# Mutating a helical minibinder against zinc-binding protein A33

The target was zinc-binding protein A33 from Clupeocephala, possibly a single domain of the full protein.

Target sequence: MKASLYPNISMLTFDPETAHPLLTLSPERTAVTFEEGKEPGENLAERNPKRFHYYYCVMGSEGFTHGRHYWEVEVKGKTAWRVGVARADVHRGEMDSSSTLNGLWTLSLRNGSITACTHPKPTPVLSYTPPIRIGVFLDCDNEEVSFYNAVTMNPLFSFYTGTVLVPLYPFYNPCDTDEGKNCAPLSIFHPSL

Starting binder, 63 residues: MKEYNFTEEELEKDAEKVVELYKKNDGKYTEETEKLQDKLYDKHGEIIRYAILGVYEFKYKKR

The two are predicted to dock like this:
């Protein structure tokens, strides 16, 4: 088994210093939700340069520069989400597009369809079994980010990142509640091994 | 940690069966695949999912 039958399984949490002010993290920092009635303090909350302040995003607890890493995120019960990988220096405010052009390699669910956020236009992902858990495989050495239905282990999509000279971080957006239809959290799954 | 009563060779061969089904079915998840995965999960536990990932990423995709 030592000769790399499978990648390292990362035991992540959410990084509260990056979390948009309207997001709430569970005490163990393994679940994130958008809170509809939360009132951010505009000038007080936006002083942290690491914090997202436009899109409802948060990063994972570790960034990676080399090797192969795998983690899983539960999306059960959600009607909208975005998950994947971002450059450490990704812009924290409004962007022209949330795509590979801006250092994001993500899948997005909206309106019942999963798309890969490619540039210049997103690419539809054909899913044979709607996922309740997404696996994200980051291969820094081969410059790829790959996505899996974590229950069935079907591959969903792969990105070539090219050379990235800053750490790559797990990236999450639970999206808003969509009038109550999207209240379930994004949760980091910690497998028992 | 749970003790798994299998060999690395056996785990890899079983994972390869699942990857071959996905290859055969153009990536589709079928009842045949579900049944095989259930049996392999009972045999190996969660580690089978990671072995499937590894076979796909390290052996199948390297073409």
């Amino acid at each position: 088994m030592k000769a790399s039958l499978y990648p390292n399984i990362s035991m992540l949490t959410f990084d509260p210093e990056t979390a948009h002010p309207l997001l709430t993290l569970s005490p163990e920092r393994t679940a994130v939700t958008f809170e509809e009635g939360k009132e951010p303090g505009e000038n007080l909350a936006e002083r942290n340069p690491k914090r997202f302040h436009y899109y409802y995003c948060v990063m994972g607890s570790e960034g990676f520069t080399h090797g192969r890493h795998y983690w899983e995120v539960e999306v059960k019960g959600k009607t909208a989400w975005r998950v994947g990988v971002a450059r450490a220096d990704v812009h924290r405010g409004e962007m022209d597009s949330s795509s590979t052009l801006n250092g994001l390699w993500t899948l997005s669910l909206r309106n019942g369809s999963i798309t890969a956020c490619t540039h210049p236009k997103p690419t539809p992902v054909l899913s044979y079994t709607p996922p309740i858990r997404i696996g994200v495989f980051l291969d820094c050495d081969n410059e790829e980010v790959s996505f899996y239905n974590a229950v069935t282990m079907n591959p969903l999509f792969s990105f070539y990142t090219g050379t990235v000279l800053v750490p790559l971080y797990p990236f999450y957006n639970p999206c808003d509640t969509d009038e109550g239809k999207n209240c379930a959290p994004l949760s980091i799954f910690h497998p028992s091994l | 940690m749970k003790e798994y009563n299998f060999t690395e060779e056996e785990l890899e061969k079983d994972a390869e069966k699942v990857v071959e089904l996905y290859k055969k079915n153009d990536g589709k998840y079928t009842e045949e695949t579900e049944k095989l995965q259930d049996k392999l999960y009972d045999k190996h536990g969660e580690i089978i999912r990671y072995a499937i990932l590894g076979v796909y990423e390290f052996k199948y995709k390297k073409r």

The site combined a patch of strands with the loops around it. The target's Y70, F137 and Y148 offered aromatic surface, bordered by charged residues including R68, E72, D139 and E144. Its N-terminal segment contributed L5, Y6 and P7, and a loop from A150 to P155 offered both side chains and backbone hydrogen-bonding groups. The starting binder laid its third helix across the strands, while its first two helices and their connecting loop met the target around T152 and N154.

All structures and outcomes here were computed rather than measured, so every effect on binding is a prediction. Each mutant was made from, and compared with, the best design so far, the incumbent.

## Q37->L

Q37, on the binder's second helix, lay against target T152 and hydrogen-bonded to its backbone. With leucine, the modelled interaction got stronger, and this mutant became the incumbent. L37 gave up the hydrogen bond but still touched T152. Meanwhile binder Y22 reached target M153, and binder Y41 bonded to the backbone of target V151. Nonpolar contact probably suited this spot better than an amide, which is costly to remove from water.

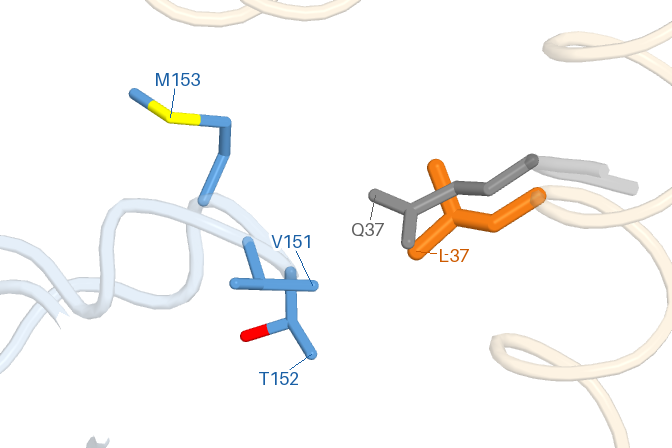
Q37->L beside target V151, T152 and M153, with the old side chain gray, the new one orange and target residues blue. Each close-up shows one of several predicted models, with close polar atoms joined by dashes; the text counts only contacts that most of the models share.

## F58->Y

On the third helix, binder F58 nestled among target L5, Y6, P7, R68 and F137. Tyrosine scored level with the incumbent and was not kept. It retained Y6, R68 and F137 but lost L5 and P7, and its hydroxyl found no hydrogen-bond partner on the target.

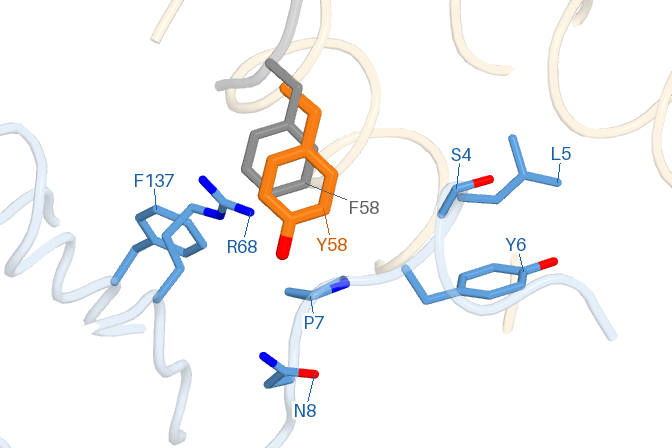
F58->Y among target L5, Y6, P7, R68 and F137.

## Y22->H + I52->Y

Binder Y22, on the first helix, bonded to the backbone of target T152 and touched M153 and N154. Binder I52, on the third, also leaned on M153. Predicted affinity fell for the double mutant.

H22 kept the backbone bond and added one to target N154, but left M153. Y52 contacted target Y148 and M153 and bonded to the latter's backbone, while binder Y41 and R49 lost their bonds to that loop. The larger residue at 52 may have disturbed the fit, though this pair could not separate the two effects.

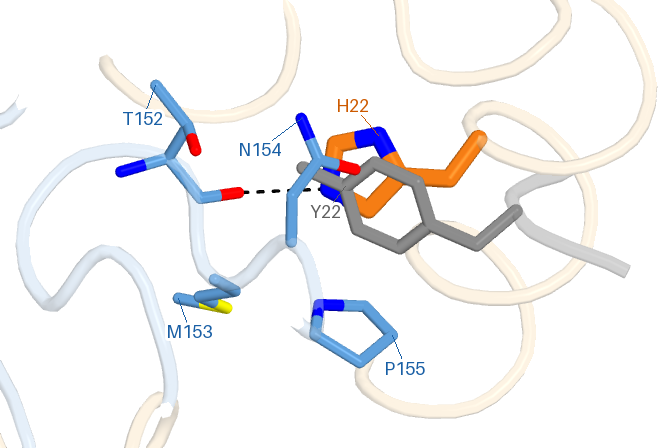
Y22->H beside target T152, M153, N154 and P155.

## Y50->T + K61->H

Both positions lay on the binder's third helix. Y50 spanned target Y6, I9, Y70, P191 and L193, and K61 formed a salt bridge with target E144 and hydrogen bonds to S146 and S158. The mutant scored below the incumbent. T50 reached only Y6, and H61 merely grazed target N142. Either the lost aromatic packing or the lost polar network could have been responsible.

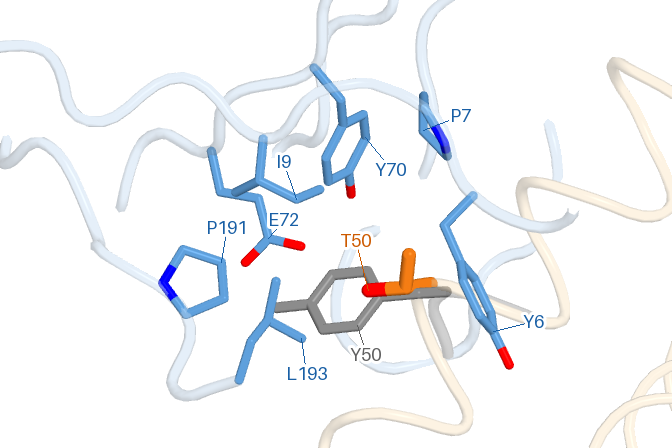
Y50->T with target Y6, I9, Y70, P191 and L193.

## R63->M

The binder's last residue, R63, had no lasting contact with the target. Methionine left predicted affinity essentially unchanged and was not adopted. It found no partner either, which suggested that the terminal side chain contributed little.

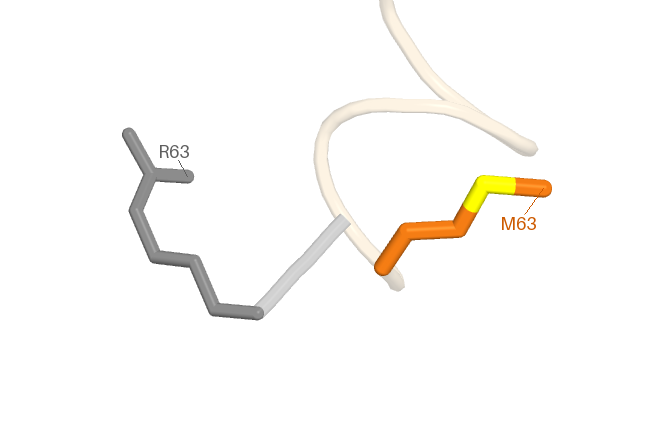
R63->M, with the old binder laid onto the new pose and no target residue close enough to draw.

## F58->V

The ring of binder F58 bridged the target's N-terminal segment and its strand residues R68 and F137. With valine, the modelled interaction held steady, and the incumbent stayed. V58 touched only target L5, while binder R63 gained a salt bridge to target D139 and a contact with N142. Either the ring mattered less than its contacts implied, or the new terminal contacts compensated.

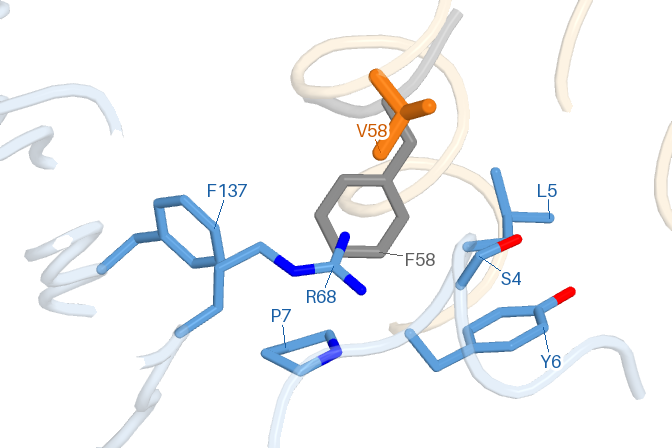
F58->V among target L5, Y6, P7, R68 and F137.

## K28->H + E57->L

K28, in the binder's loop after the first helix, touched target S127. Binder E57, on the third helix, lay against target F137 and Y148 and hydrogen-bonded to S146 and Y148, close to the like charge of E144. The pair scored about the same as the incumbent and was set aside.

H28 only brushed target L126, and L57 contacted target P7 and F137. Nonpolar contact and relief of charge repulsion may have balanced the lost hydrogen bonds.

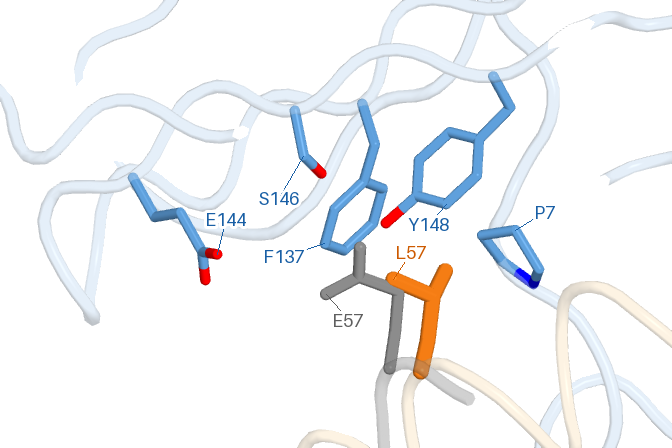
E57->L with target P7, F137, E144, S146 and Y148.

## I47->V

In the incumbent's model, I47, early in the third helix, touched target M1. Trimming it to valine made no appreciable difference to predicted affinity, so isoleucine stayed. V47 met target Y6, as I47 had in the starting design. Either branched side chain seemed adequate here.

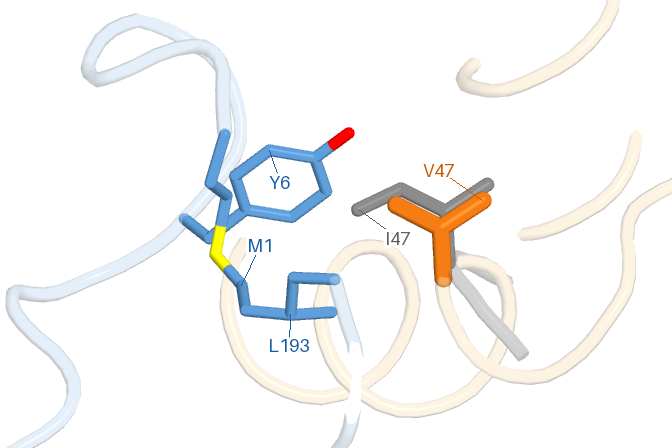
I47->V near target M1, Y6 and L193.

## Y56->M

Binder Y56, on the third helix, rested against target Y148 and P155. The methionine mutant scored on a par with the incumbent and was not carried forward. M56 reached the same residues, suggesting that a long hydrophobic side chain could stand in for the ring.

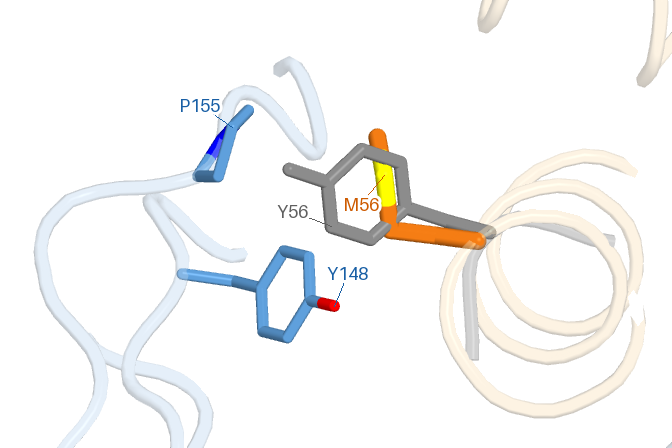
Y56->M beside target Y148 and P155.

## E57->H

This mutation replaced the binder glutamate that bonded to target S146 and Y148 beside F137. The modelled interaction got weaker. H57 touched only F137, and binder R49 lost its bond to the backbone of target A150. Leucine had also given up the glutamate's hydrogen bonds, so the likelier problem was a rigid, polar ring that offered too little in exchange.

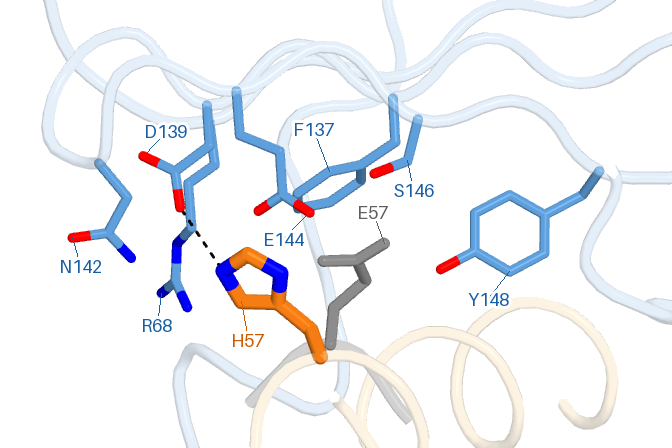
E57->H with target F137, E144, S146 and Y148.

## Y56->A

Alanine replaced the binder ring that covered target Y148 and P155. This mutant scored far below the incumbent. The binder could no longer be placed reliably, so there were no new contacts to interpret. Given the tolerance for methionine, hydrophobic bulk at 56 probably helped seat the helix.

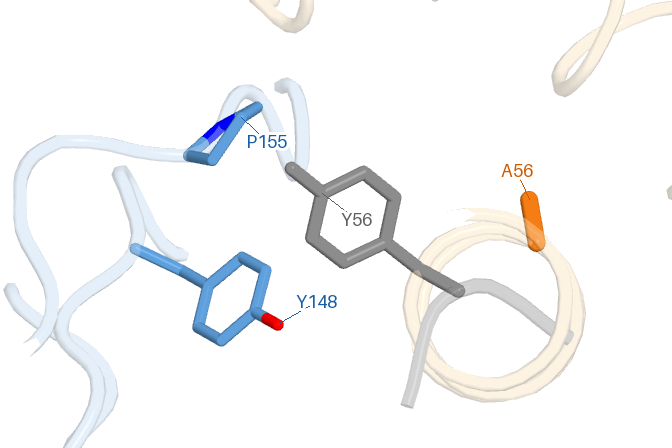
Y56->A, with the mutant laid onto the incumbent's pose beside target Y148 and P155.

## Y56->P

The same binder tyrosine, against target Y148 and P155, was next changed to proline. Predicted affinity fell. P56 made no stable contact and the binder shifted, bringing its F58 to target Y148 and taking its E57 off target F137. Proline lacks reach and tends to distort helices, and both may have mattered. The contacts did not establish why it cost less than alanine.

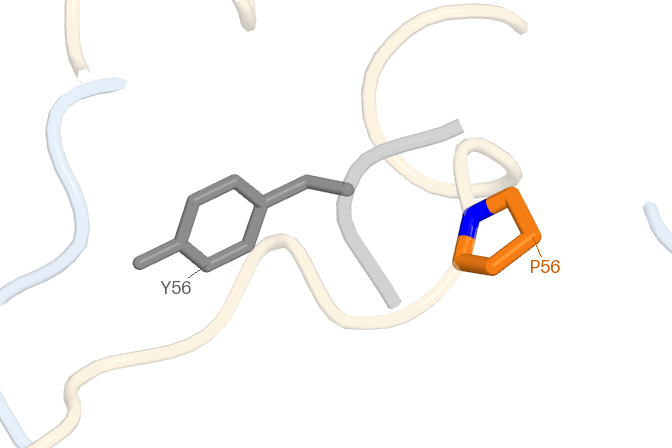
Y56->P, with the old binder laid onto the new pose and no target residue near enough to show.

## E57->K

Binder E57 sat near the negative charge of target E144 while bonding to S146 and Y148. On reversing its charge, predicted affinity fell sharply.

The local contacts did not explain this, since K57 kept the packing and hydrogen-bond partners and even formed a salt bridge with E144. However, binder K61, one helical turn away, lost its bonds to target S146 and S158. The two lysines may have repelled each other and competed for one polar patch.

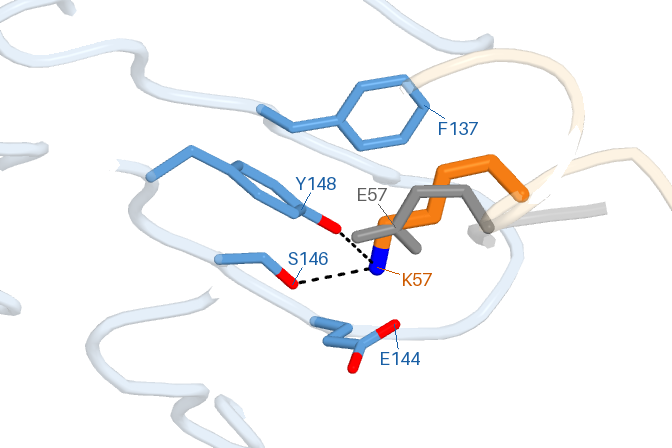
E57->K beside target F137, E144, S146 and Y148.

## Y29->V

Y29, in the loop between the binder's first two helices, touched target T152. Valine scored above the incumbent and was carried forward alongside L37. V29 contacted both T152 and N154, and the backbone of binder G27 regained a bond to N154 seen in the starting design. The compact side chain probably let the two loops settle together.

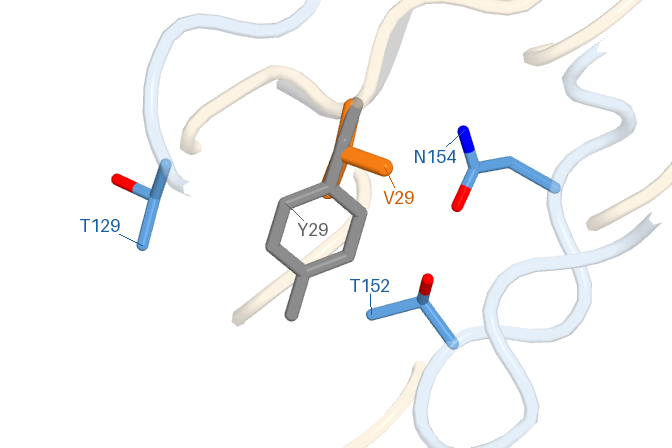
Y29->V with target T129, T152 and N154.

## Y41->L + K62->R

Binder Y41, on the second helix, bonded to the backbone of target V151, while K62, in the binder's tail, scarcely reached target N142. Predicted affinity rose, and both mutations entered the incumbent.

L41 had no persistent target contact, but R62 formed a salt bridge with target D139. Binder R49 took over the bond to V151, giving up its salt bridge to target E72 and its contact with M153, and binder Y50 now hydrogen-bonded to E72. The gain could have come from the new charge pair, this rearrangement or both, as neither mutation was tested alone.

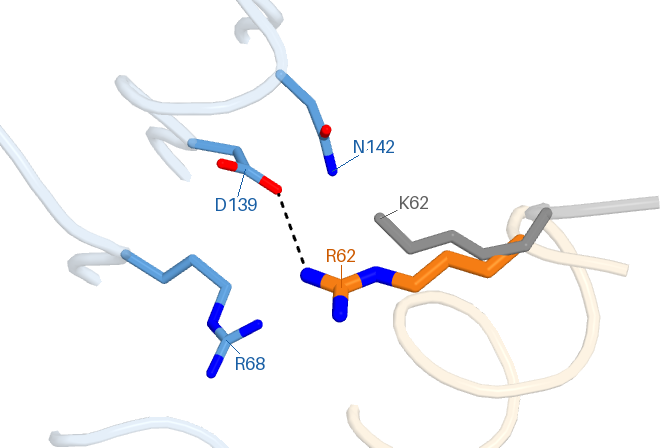
K62->R near target R68, D139 and N142.

## Y60->F

Y60, late in the binder's third helix, did not consistently touch the target. Removing its hydroxyl left the modelled interaction much as it was, and tyrosine stayed. F60 was equally unengaged, as expected for a position outside the interface.

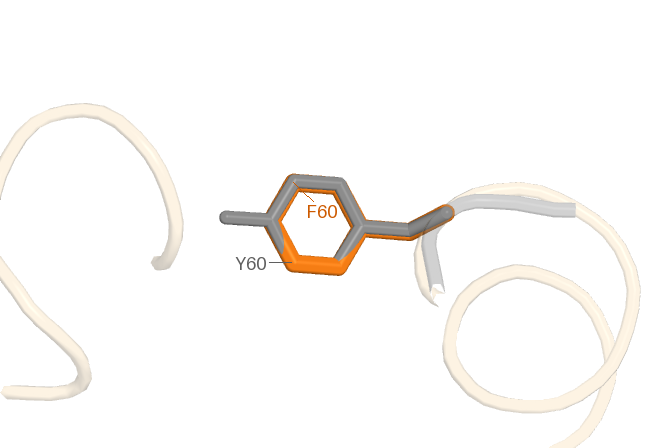
Y60->F, with no target residue close enough to draw.

## Y22->H

By now binder Y22 lay along the target loop from T152 to P155, still bonded to the T152 backbone. With histidine, this time as a single mutation, the modelled interaction got weaker. H22 kept that bond and added one to N154, but lost M153 and P155. Binder V29 also came off N154, and binder L53 off M153. As in the earlier double mutant, an extra hydrogen bond apparently could not replace the larger ring's coverage.

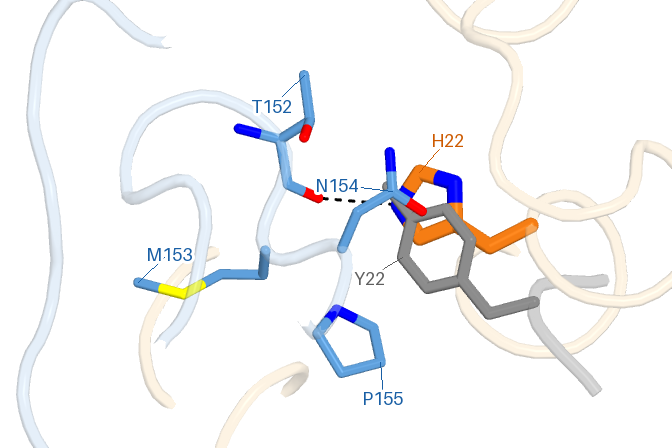
Y22->H against target T152, M153, N154 and P155.

## E57->V + F58->L

Binder E57 still bonded to target S146 and Y148, and binder F58 touched target Y6, P7, R68 and F137. The mutant scored about level, leaving the incumbent in place. V57 made nonpolar contacts with P7, F137 and Y148, L58 retained Y6 and R68, and binder K61 lost its bond to S146. As with leucine at 57, packing and reduced repulsion may have offset the missing hydrogen bonds.

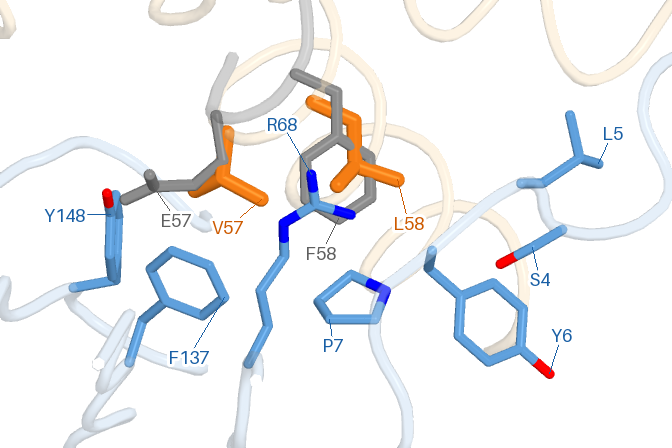
E57->V + F58->L with target Y6, P7, R68, F137 and Y148.

## The final design

The best design carried Y29->V + Q37->L + Y41->L + K62->R. It scored far above the starting binder, and its interface was predicted with confidence.

Final sequence: MKEYNFTEEELEKDAEKVVELYKKNDGKVTEETEKLLDKLLDKHGEIIRYAILGVYEFKYKRR

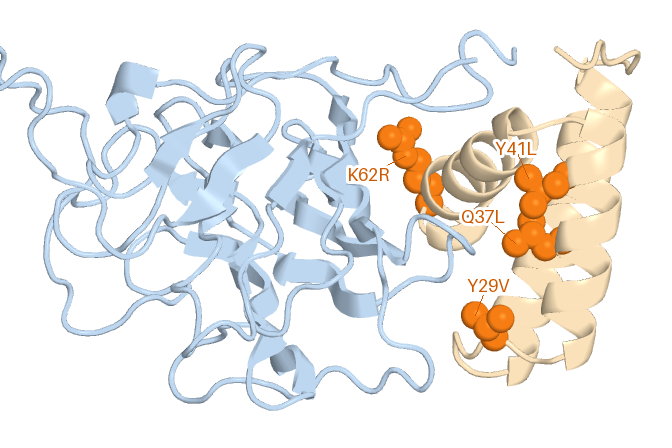
The whole final complex, with the target pale blue, the binder pale orange and side chains that differ from the start as orange spheres.

## What this target wants from a binder

The predictions favored a hydrophobic helix face, with binder Y50, I52, L53 and Y56 covering the target around Y70, Y148 and M153. Position 56 needed bulk, from tyrosine or methionine. The case for Y50 and I52 rested on contacts and double mutants, and L53 was never varied. Position 58 accepted aromatic or aliphatic residues despite its broad contacts.

Along the target's T152 to P155 loop, the models preferred tyrosine at binder position 22, compact valine at 29 and leucine at 37. At the acidic edge, the best design paired binder K61 with target E144 and binder R62 with target D139, though neither contribution was isolated. Binder position 57 suited glutamate or, in double mutants, leucine or valine.

The predictions argued against alanine or proline at 56, lysine or histidine at 57, histidine at 22, and the combination Y50->T + K61->H. They favored close nonpolar fit, and a new hydrogen bond or salt bridge did not by itself guarantee higher predicted affinity.